A binder for this site has to satisfy two kinds of surface at once. The target, the bacterial Very short patch repair protein, shows broad aromatic side chains (Phe64, Trp65, Phe84, Trp85, Phe116) that favor nonpolar contact. Around them lie charged residues of both signs, such as Arg16, Lys18, Glu23, Asp48 and Lys88, and loop backbone that can hydrogen-bond. The binder is a minibinder of 65 residues, built mostly from helices. Structures and outcomes alike are model predictions, and no experiment has checked them. Each round is compared with the reference, the best design so far.

Target sequence: MLRSQAQISYNMSRIRSKGSIIERIFEAELRRQRVVYRKHCAIFGKPDFVNSKNKTAIFCDSSFWHGYKYGKTSRHRFKTNKRFWNEKIKANIERDKLVNKTLRKQGWKVFRFWDFQIKKDVGKCVAKVVKSLKVK

Starting binder, the first reference: MTEKQVEEAFKMALEFYKEYGIKLSFEDALLAMKKDFPDVYEFLLKQGDSGLDKLYEIYKKFQKQ

Modelled complex:
């Protein structure tokens, strides 16, 4: 029997405070472009990053779990447990809509970036935020 | 929720990212689950090492394709 290397490398309790890889990539780029931000703010929807001065909230979303092109491709066609997983993804989509609406009603600028966008060109993603911070 | 449901979702998520040319590490796939489906992540934690072992074997097979 092969020993599981995952047990040694992936103790879940040791990684619980760590941000996802996409969040870490985004954060590094925010720092590189000298964007002022905070993490873990107690704001509805728990944005990944917040610029309080400009009331700007940033979400880094998993394209799979937050339903990128949901219903437009075959990728969310589960073999088993179809109701269970579709309900989970639909709930995320609806929650995201509610969060966007609520924050915008409160005067927040809301940015959502897909994980693949961030991985491909995080500089471009952060540049969009920076441009928005310069415009009223 | 069942171990099989978690394993199936994990497989499909890996295929989804591969389709977009994104190679997630095992840790990053778990962190993505933690971020987006905390109830699935908590269920995985309750399985202990057994749950992680099963997902890691799936991950290794996926990486060989």
């Amino acid at each position: 029997m092969l020993r599981s290397q995952a047990q040694i490398s992936y103790n879940m309790s040791r990684i619980r405070s760590k941000g996802s890889i996409i969040e870490r990539i985004f954060e590094a780029e925010l720092r590189r472009q000298r964007v002022v931000y905070r993490k873990h703010c107690a704001i509805f929807g728990k944005p990944d990053f917040v610029n309080s001065k400009n009331k700007t909230a940033i979400f880094c979303d998993s394209s799979f779990w937050h339903g990128y092109k949901y219903g437009k491709t075959s990728r969310h066609r589960f073999k088993t447990n179809k109701r269970f997983w579709n309900e989970k993804i639909k709930a995320n989509i609806e929650r995201d809509k509610l969060v966007n609406k609520t924050l915008r009603k409160q005067g927040w600028k809301v940015f959502r970036f897909w994980d693949f966008q961030i991985k491909k060109d995080v500089g471009k993603c952060v540049a969009k935020v920076v441009k928005s911070l310069k415009v009223k | 929720m069942t171990e099989k449901q978690v394993e199936e979702a994990f497989k499909m998520a890996l295929e989804f990212y591969k389709e977009y040319g994104i190679k997630l590490s095992f840790e990053d796939a778990l962190l993505a689950m933690k971020k987006d489906f905390p109830d699935v992540y908590e269920f995985l934690l309750k399985q202990g090492d057994s749950g992680l072992d099963k997902l890691y074997e799936i991950y290794k097979k996926f990486q060989k394709q």

Q: The first change is Lys34Arg, in the binder's helix 2. Does a different positive side chain matter here?

A: It is predicted to improve binding, and Arg34 enters the reference. Lys34 hydrogen-bonds to the target's backbone at Arg16; Arg34 does so at Ile15, Arg16 and Lys18. Arginine can form more hydrogen bonds than lysine, which probably helps on this stretch of backbone.

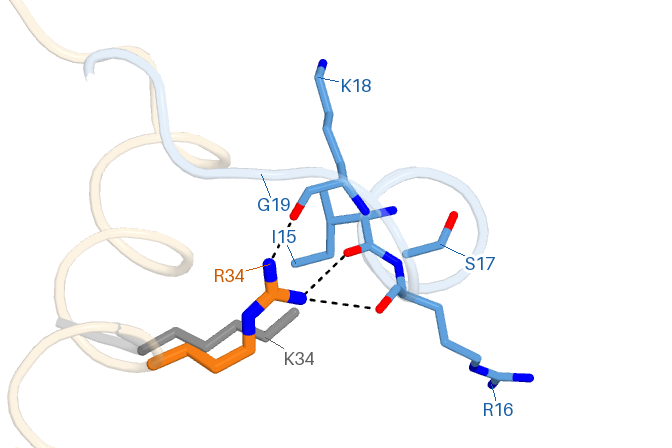
Lys34Arg with target residues Ile15 to Gly19; the old side chain is gray, the new one orange and the target blue. Each close-up shows one of several predicted models, with close polar atoms joined by dashes; some don't hold up in repeat predictions, and the text doesn't count them.

Q: Next is Phe37Leu, in the loop after helix 2. What happens when an aromatic ring becomes a smaller, branched side chain?

A: Predicted affinity rises by a large margin, and Leu37 is carried forward. Phe37 packs against the target's Trp65 and Lys88; Leu37 keeps both and adds Trp85. Nearby, the binder's Tyr20 gains a hydrogen bond to Asp115. The smaller side chain may simply fit better between the two tryptophans.

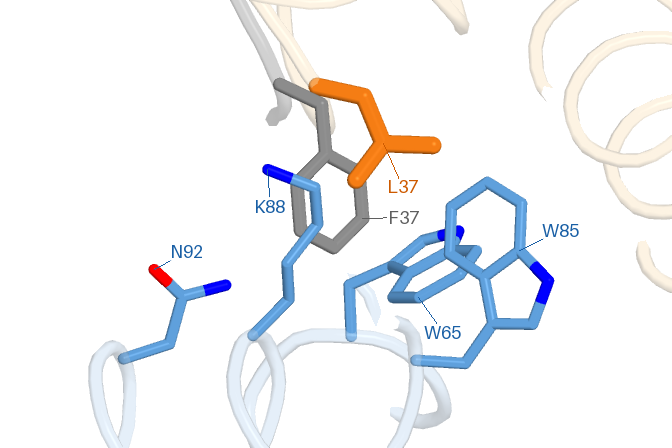
Phe37Leu beside target residues Trp65, Trp85, Lys88 and Asn92.

Q: Lys35Phe, in helix 2, exchanges a charged side chain for an aromatic one. How does the design fare?

A: Computed binding goes down sharply, so the reference keeps Lys35. That lysine forms salt bridges with Glu23 and Asp48 and hydrogen-bonds to the backbone of Cys60. Phe35 only packs on Gly19 and Ser20. A likely reason is that a nonpolar ring leaves two target acids without a partner.

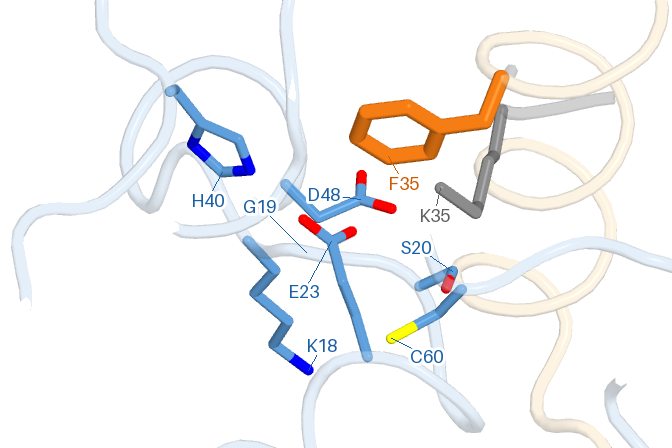
Lys35Phe with target residues Lys18, Gly19, Ser20, Glu23, His40, Asp48 and Cys60.

Q: Two changes arrive together in helix 2: Leu31Tyr and Arg34Gln. What do they do as a pair?

A: The pair is much less likely to bind, by the model, and is dropped. Tyr31 touches more of the target than Leu31 does, adding Met12, Arg16 and Gly19. Gln34, however, keeps only a hydrogen bond to the Arg16 side chain and loses all three to backbone. That loss may outweigh the added packing, but this round cannot assign blame to either change.

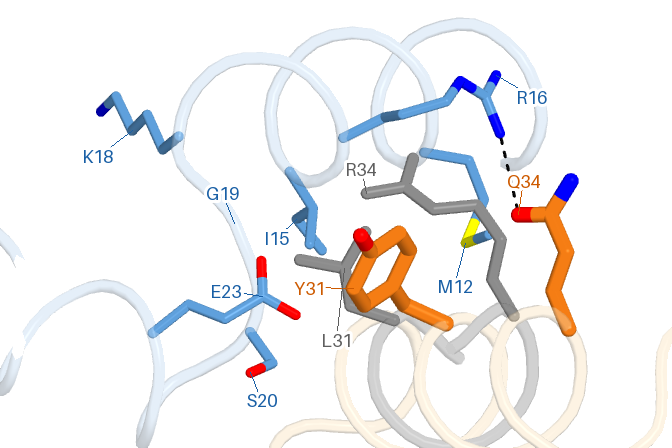
Leu31Tyr and Arg34Gln with target residues Met12, Ile15, Arg16, Lys18, Gly19, Ser20 and Glu23.

Q: Tyr20Leu, near the end of helix 1, removes a hydroxyl and a ring. Is the design better or worse off?

A: It is more likely to bind, by the model, and Leu20 joins the reference. Tyr20 hydrogen-bonds to the target's Ser63 and Asp115 while packing on Asp115 and Phe116. Leu20 gives up the hydrogen bonds but keeps the packing. Nonpolar contact with Phe116 seems to be enough here.

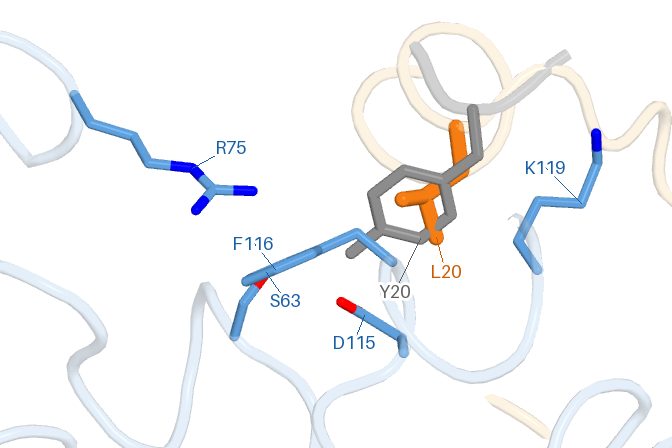
Tyr20Leu near target residues Ser63, Arg75, Asp115, Phe116 and Lys119.

Q: Phe16Tyr, in helix 1, adds a hydroxyl to a ring. Does it shift the result?

A: Predicted affinity is essentially unchanged, so Phe16 stays. Tyr16 gains hydrogen bonds to Ser62 and Asp115 and touches Arg75, but it loses Phe16's contact with Trp65. The new polar contacts perhaps only offset that loss.

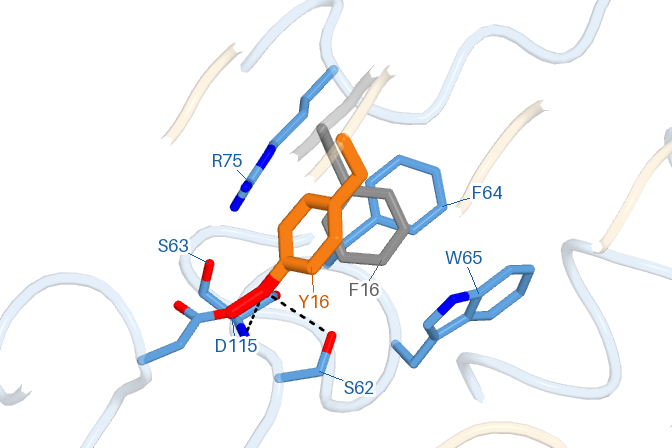
Phe16Tyr with target residues Ser62, Ser63, Phe64, Trp65, Arg75 and Asp115.

Q: Ala9Phe, in helix 1, comes with Gly21Glu, in the loop after it. What does the combination do?

A: It is predicted to impair binding badly, and neither change is kept. Ala9 packs on Trp85 alone, whereas Phe9 reaches Phe64, Trp65, Phe78, Trp85 and Ile89. Yet the whole pose shifts, and the binder's Glu8 loses hydrogen bonds to Asn81 and Trp85. Glu21 finds no steady partner. The bulky ring probably pushes the helix away, though the pairing leaves some doubt.

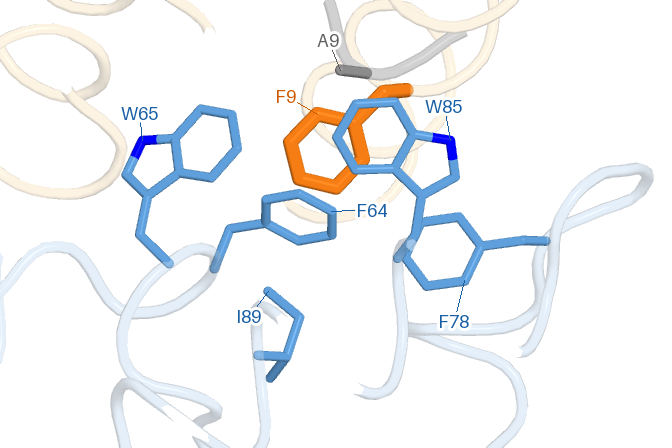
Ala9Phe, with the old binder laid onto the new pose, and target residues Phe64, Trp65, Phe78, Trp85 and Ile89.

Q: Ala9Gly takes the same position the other way, down to no side chain at all. What follows?

A: Computed binding falls heavily, and Ala9 remains. Gly9 makes only slight contact with the aromatic residues, and the pose shifts again. Met12 of the binder loses Trp65 and Trp85, although Glu8 picks up hydrogen bonds to the backbone of Lys79 and Thr80. Glycine also loosens helices, which may add to the lost contact.

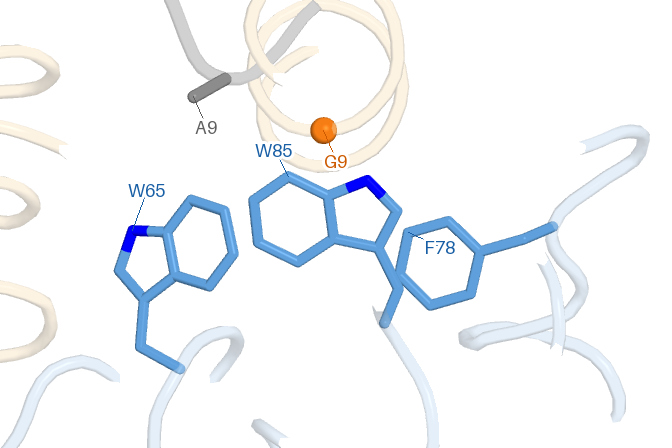
Ala9Gly with target residues Trp65, Phe78 and Trp85.

Q: Met12Val, one turn further along helix 1, shortens a long, flexible side chain. Can the design absorb that?

A: The change is predicted to impair binding, and the reference keeps Met12. Met12 packs on Phe64, Trp65, Phe78 and Trp85. Val12 loses both tryptophans and touches His76 and Arg77 instead, in a shifted pose. Valine is probably too short to span this aromatic cluster.

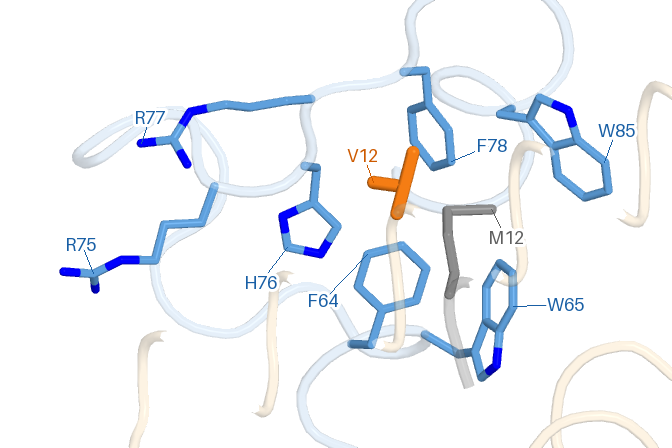
Met12Val with target residues Phe64, Trp65, Arg75, His76, Arg77, Phe78 and Trp85.

Q: Asp39Lys, in helix 3, reverses a charge, while Asp53Ser, in helix 4, removes one. What is the net effect?

A: By the model, binding stays about level, and neither change is adopted. Asp39 has a salt bridge with the target's Lys88, which Lys39 cannot make. Ser53 gains a hydrogen bond to Gln5, where Asp53 has no steady contact. The two effects may cancel, but the round does not separate them.

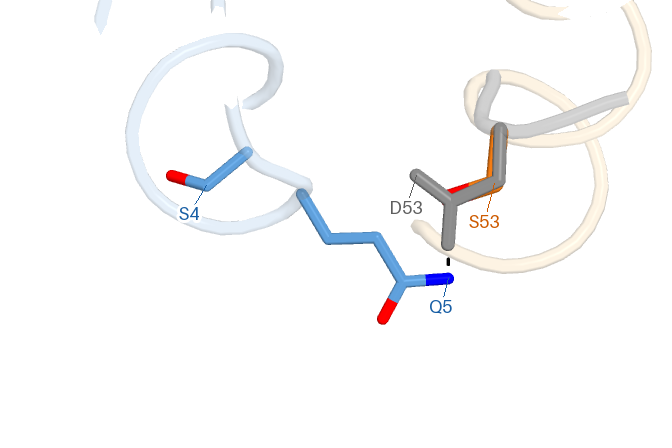
Asp53Ser with target residues Ser4 and Gln5.

Q: Ala9Ile, in helix 1, is tried with Arg34Leu, in helix 2. How do these two nonpolar side chains do?

A: Predicted affinity drops a long way, and the reference stands. Ile9 packs on Phe64, Trp65, Phe78 and Trp85, but the pose shifts and Glu8 loses its hydrogen bonds to Asn81 and Trp85. Leu34 has none of Arg34's hydrogen bonds to backbone. Extra bulk at 9 and lost polarity at 34 could both contribute; their shares are unknown.

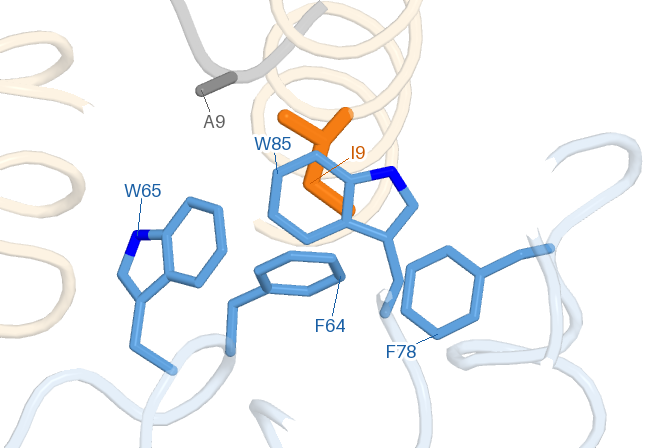
Ala9Ile with target residues Phe64, Trp65, Phe78 and Trp85.

Q: Glu8Gln and Phe16Asn, both in helix 1, are made together. One removes a charge, the other a ring. What is the result?

A: The pair is predicted to improve binding, and both changes enter the reference. Gln8 keeps Glu8's hydrogen bonds to Thr80, Asn81 and Trp85 and adds one to the backbone of Thr80. Asn16 still packs on Phe64 but loses Trp65. The added hydrogen bond may help, yet nothing here shows which change matters.

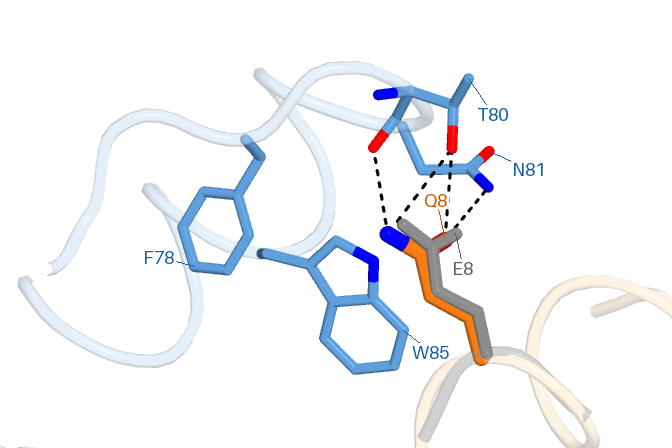
Glu8Gln with target residues Phe78, Thr80, Asn81 and Trp85.

Q: Leu31Arg, in helix 2, puts a positive charge where a nonpolar side chain was. Does the model care?

A: Hardly: computed binding holds steady, and Leu31 is retained. Arg31 still packs on Ile15 and Lys18 and gains hydrogen bonds to the backbone of Arg14 and Ile15. But it sits near the target's Arg24, a like charge, and the binder's Arg34 loses its hydrogen bonds to the backbone of Ile15 and Arg16. Gains and losses plausibly balance.

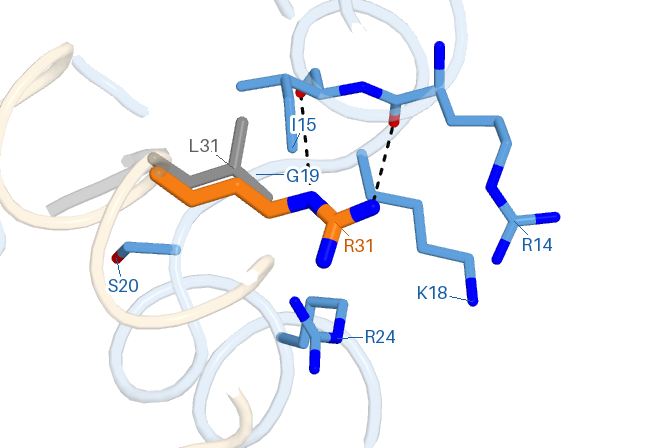
Leu31Arg with target residues Arg14, Ile15, Lys18, Gly19, Ser20 and Arg24.

Q: Met12Phe, in helix 1, swaps a flexible side chain for a ring. What does it do?

A: There is no clear change in predicted affinity, and Met12 stays. Phe12 packs on the same four residues, Phe64, Trp65, Phe78 and Trp85, while Ala9 and Val40 of the binder lose contact with Trp85. A large nonpolar side chain of either kind seems able to cover the cluster.

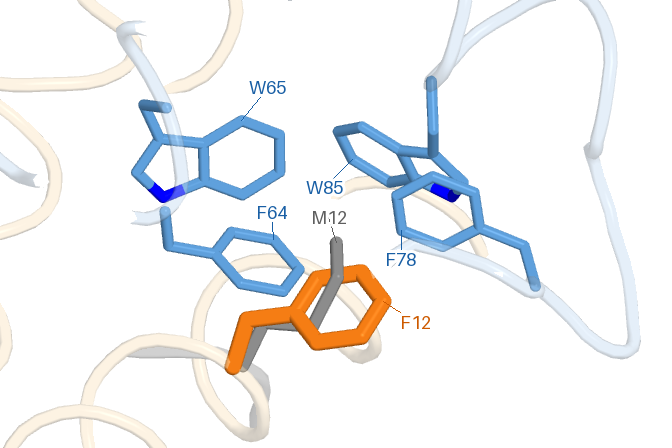
Met12Phe with target residues Phe64, Trp65, Phe78 and Trp85.

Q: Gln8Lys, in helix 1, brings in a positive charge. How does it compare?

A: The model rates binding about equal, so Gln8 is kept. Lys8 still packs on Trp85 but loses every hydrogen bond that Gln8 makes with Thr80, Asn81 and Trp85. The contacts do not explain why so little changes.

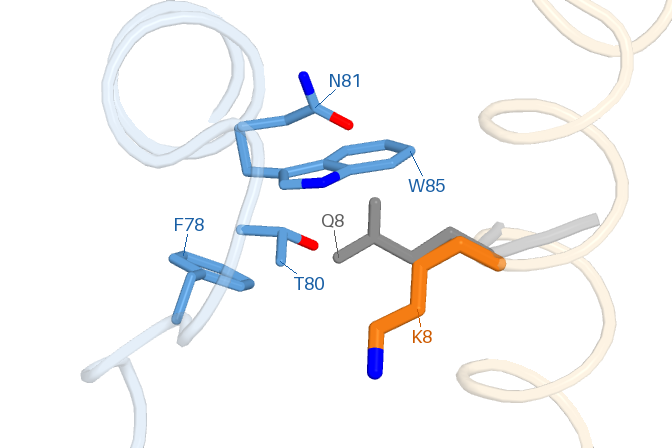
Gln8Lys with target residues Phe78, Thr80, Asn81 and Trp85.

Q: Lys35His, in helix 2, exchanges a long basic side chain for a shorter ring that can still hydrogen-bond. What happens?

A: Predicted binding barely moves, and Lys35 remains. His35 loses the salt bridges and the hydrogen bond to the backbone of Cys60, but it hydrogen-bonds to Asp48 and still touches Ser20 and Glu23. Keeping a polar partner for the acids may be what counts.

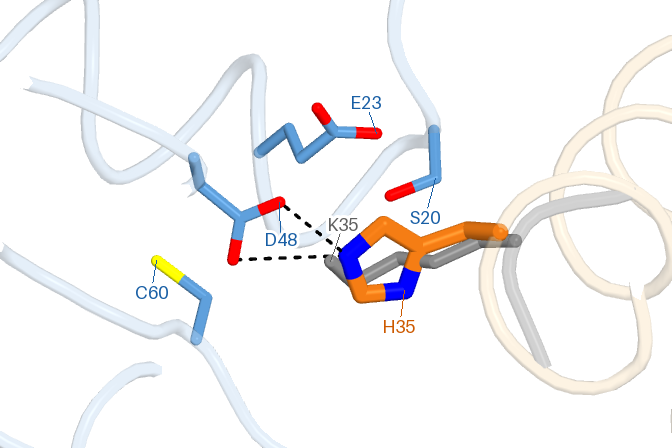
Lys35His with target residues Ser20, Glu23, Asp48 and Cys60.

Q: Leu20Ser, in helix 1, makes a nonpolar position small and polar. What is the outcome?

A: The design is less likely to bind, by the model, and Leu20 stays. Leu20 packs on Asp115 and Phe116; Ser20 has only a faint contact with Lys119. Serine is probably too small and polar to replace that packing.

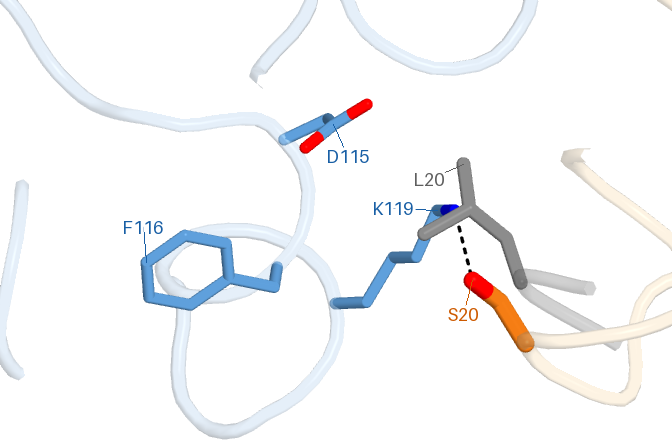
Leu20Ser with target residues Asp115, Phe116 and Lys119.

Q: Arg34Leu, in helix 2, is now made alone. What does it show?

A: It is predicted to impair binding, so Arg34 is retained. Leu34 packs on Met12 and Arg16 but loses the hydrogen bonds to the backbone of Ile15, Arg16 and Lys18. A nonpolar side chain cannot make them, which likely explains the fall.

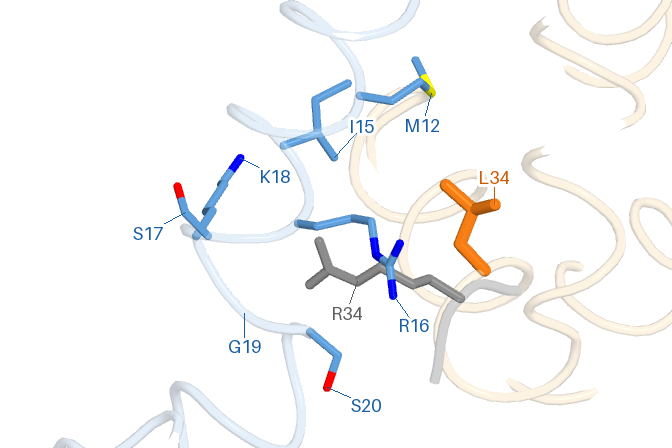
Arg34Leu with target residues Met12, Ile15, Arg16, Ser17, Lys18, Gly19 and Ser20.

The last reference is the overall best, and by the model it is far more likely to bind than the start. It carries Gln8, Asn16, Leu20, Arg34 and Leu37.

Final binder: MTEKQVEQAFKMALENYKELGIKLSFEDALLAMRKDLPDVYEFLLKQGDSGLDKLYEIYKKFQKQ

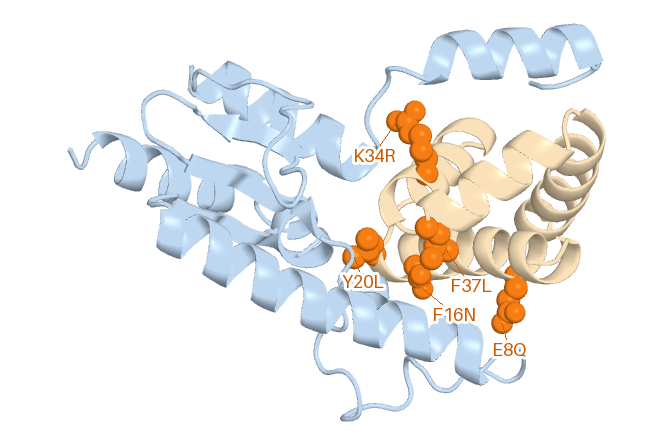
The whole final complex, target pale blue and binder pale orange, with the side chains that differ from the start as orange spheres.

Q: What does this target want from a binder?

A: The predictions favor nonpolar side chains of the right size against the aromatic residues. Position 9 wants alanine: glycine fares badly alone, and phenylalanine and isoleucine do so in pairs. Position 12 needs a large nonpolar side chain, methionine or phenylalanine rather than valine. Leucine suits position 37 better than phenylalanine, and position 20 better than tyrosine or serine. At 34, arginine is best, reaching the target's backbone; avoid leucine, and be wary of glutamine, tested only in a pair. Position 35 should offer the target's Glu23 and Asp48 a polar partner, lysine or histidine, never a phenylalanine. Positions 8, 16 and 31 look more tolerant, though glutamine at 8 and asparagine at 16 won only together, and tyrosine at 31 failed only alongside another change.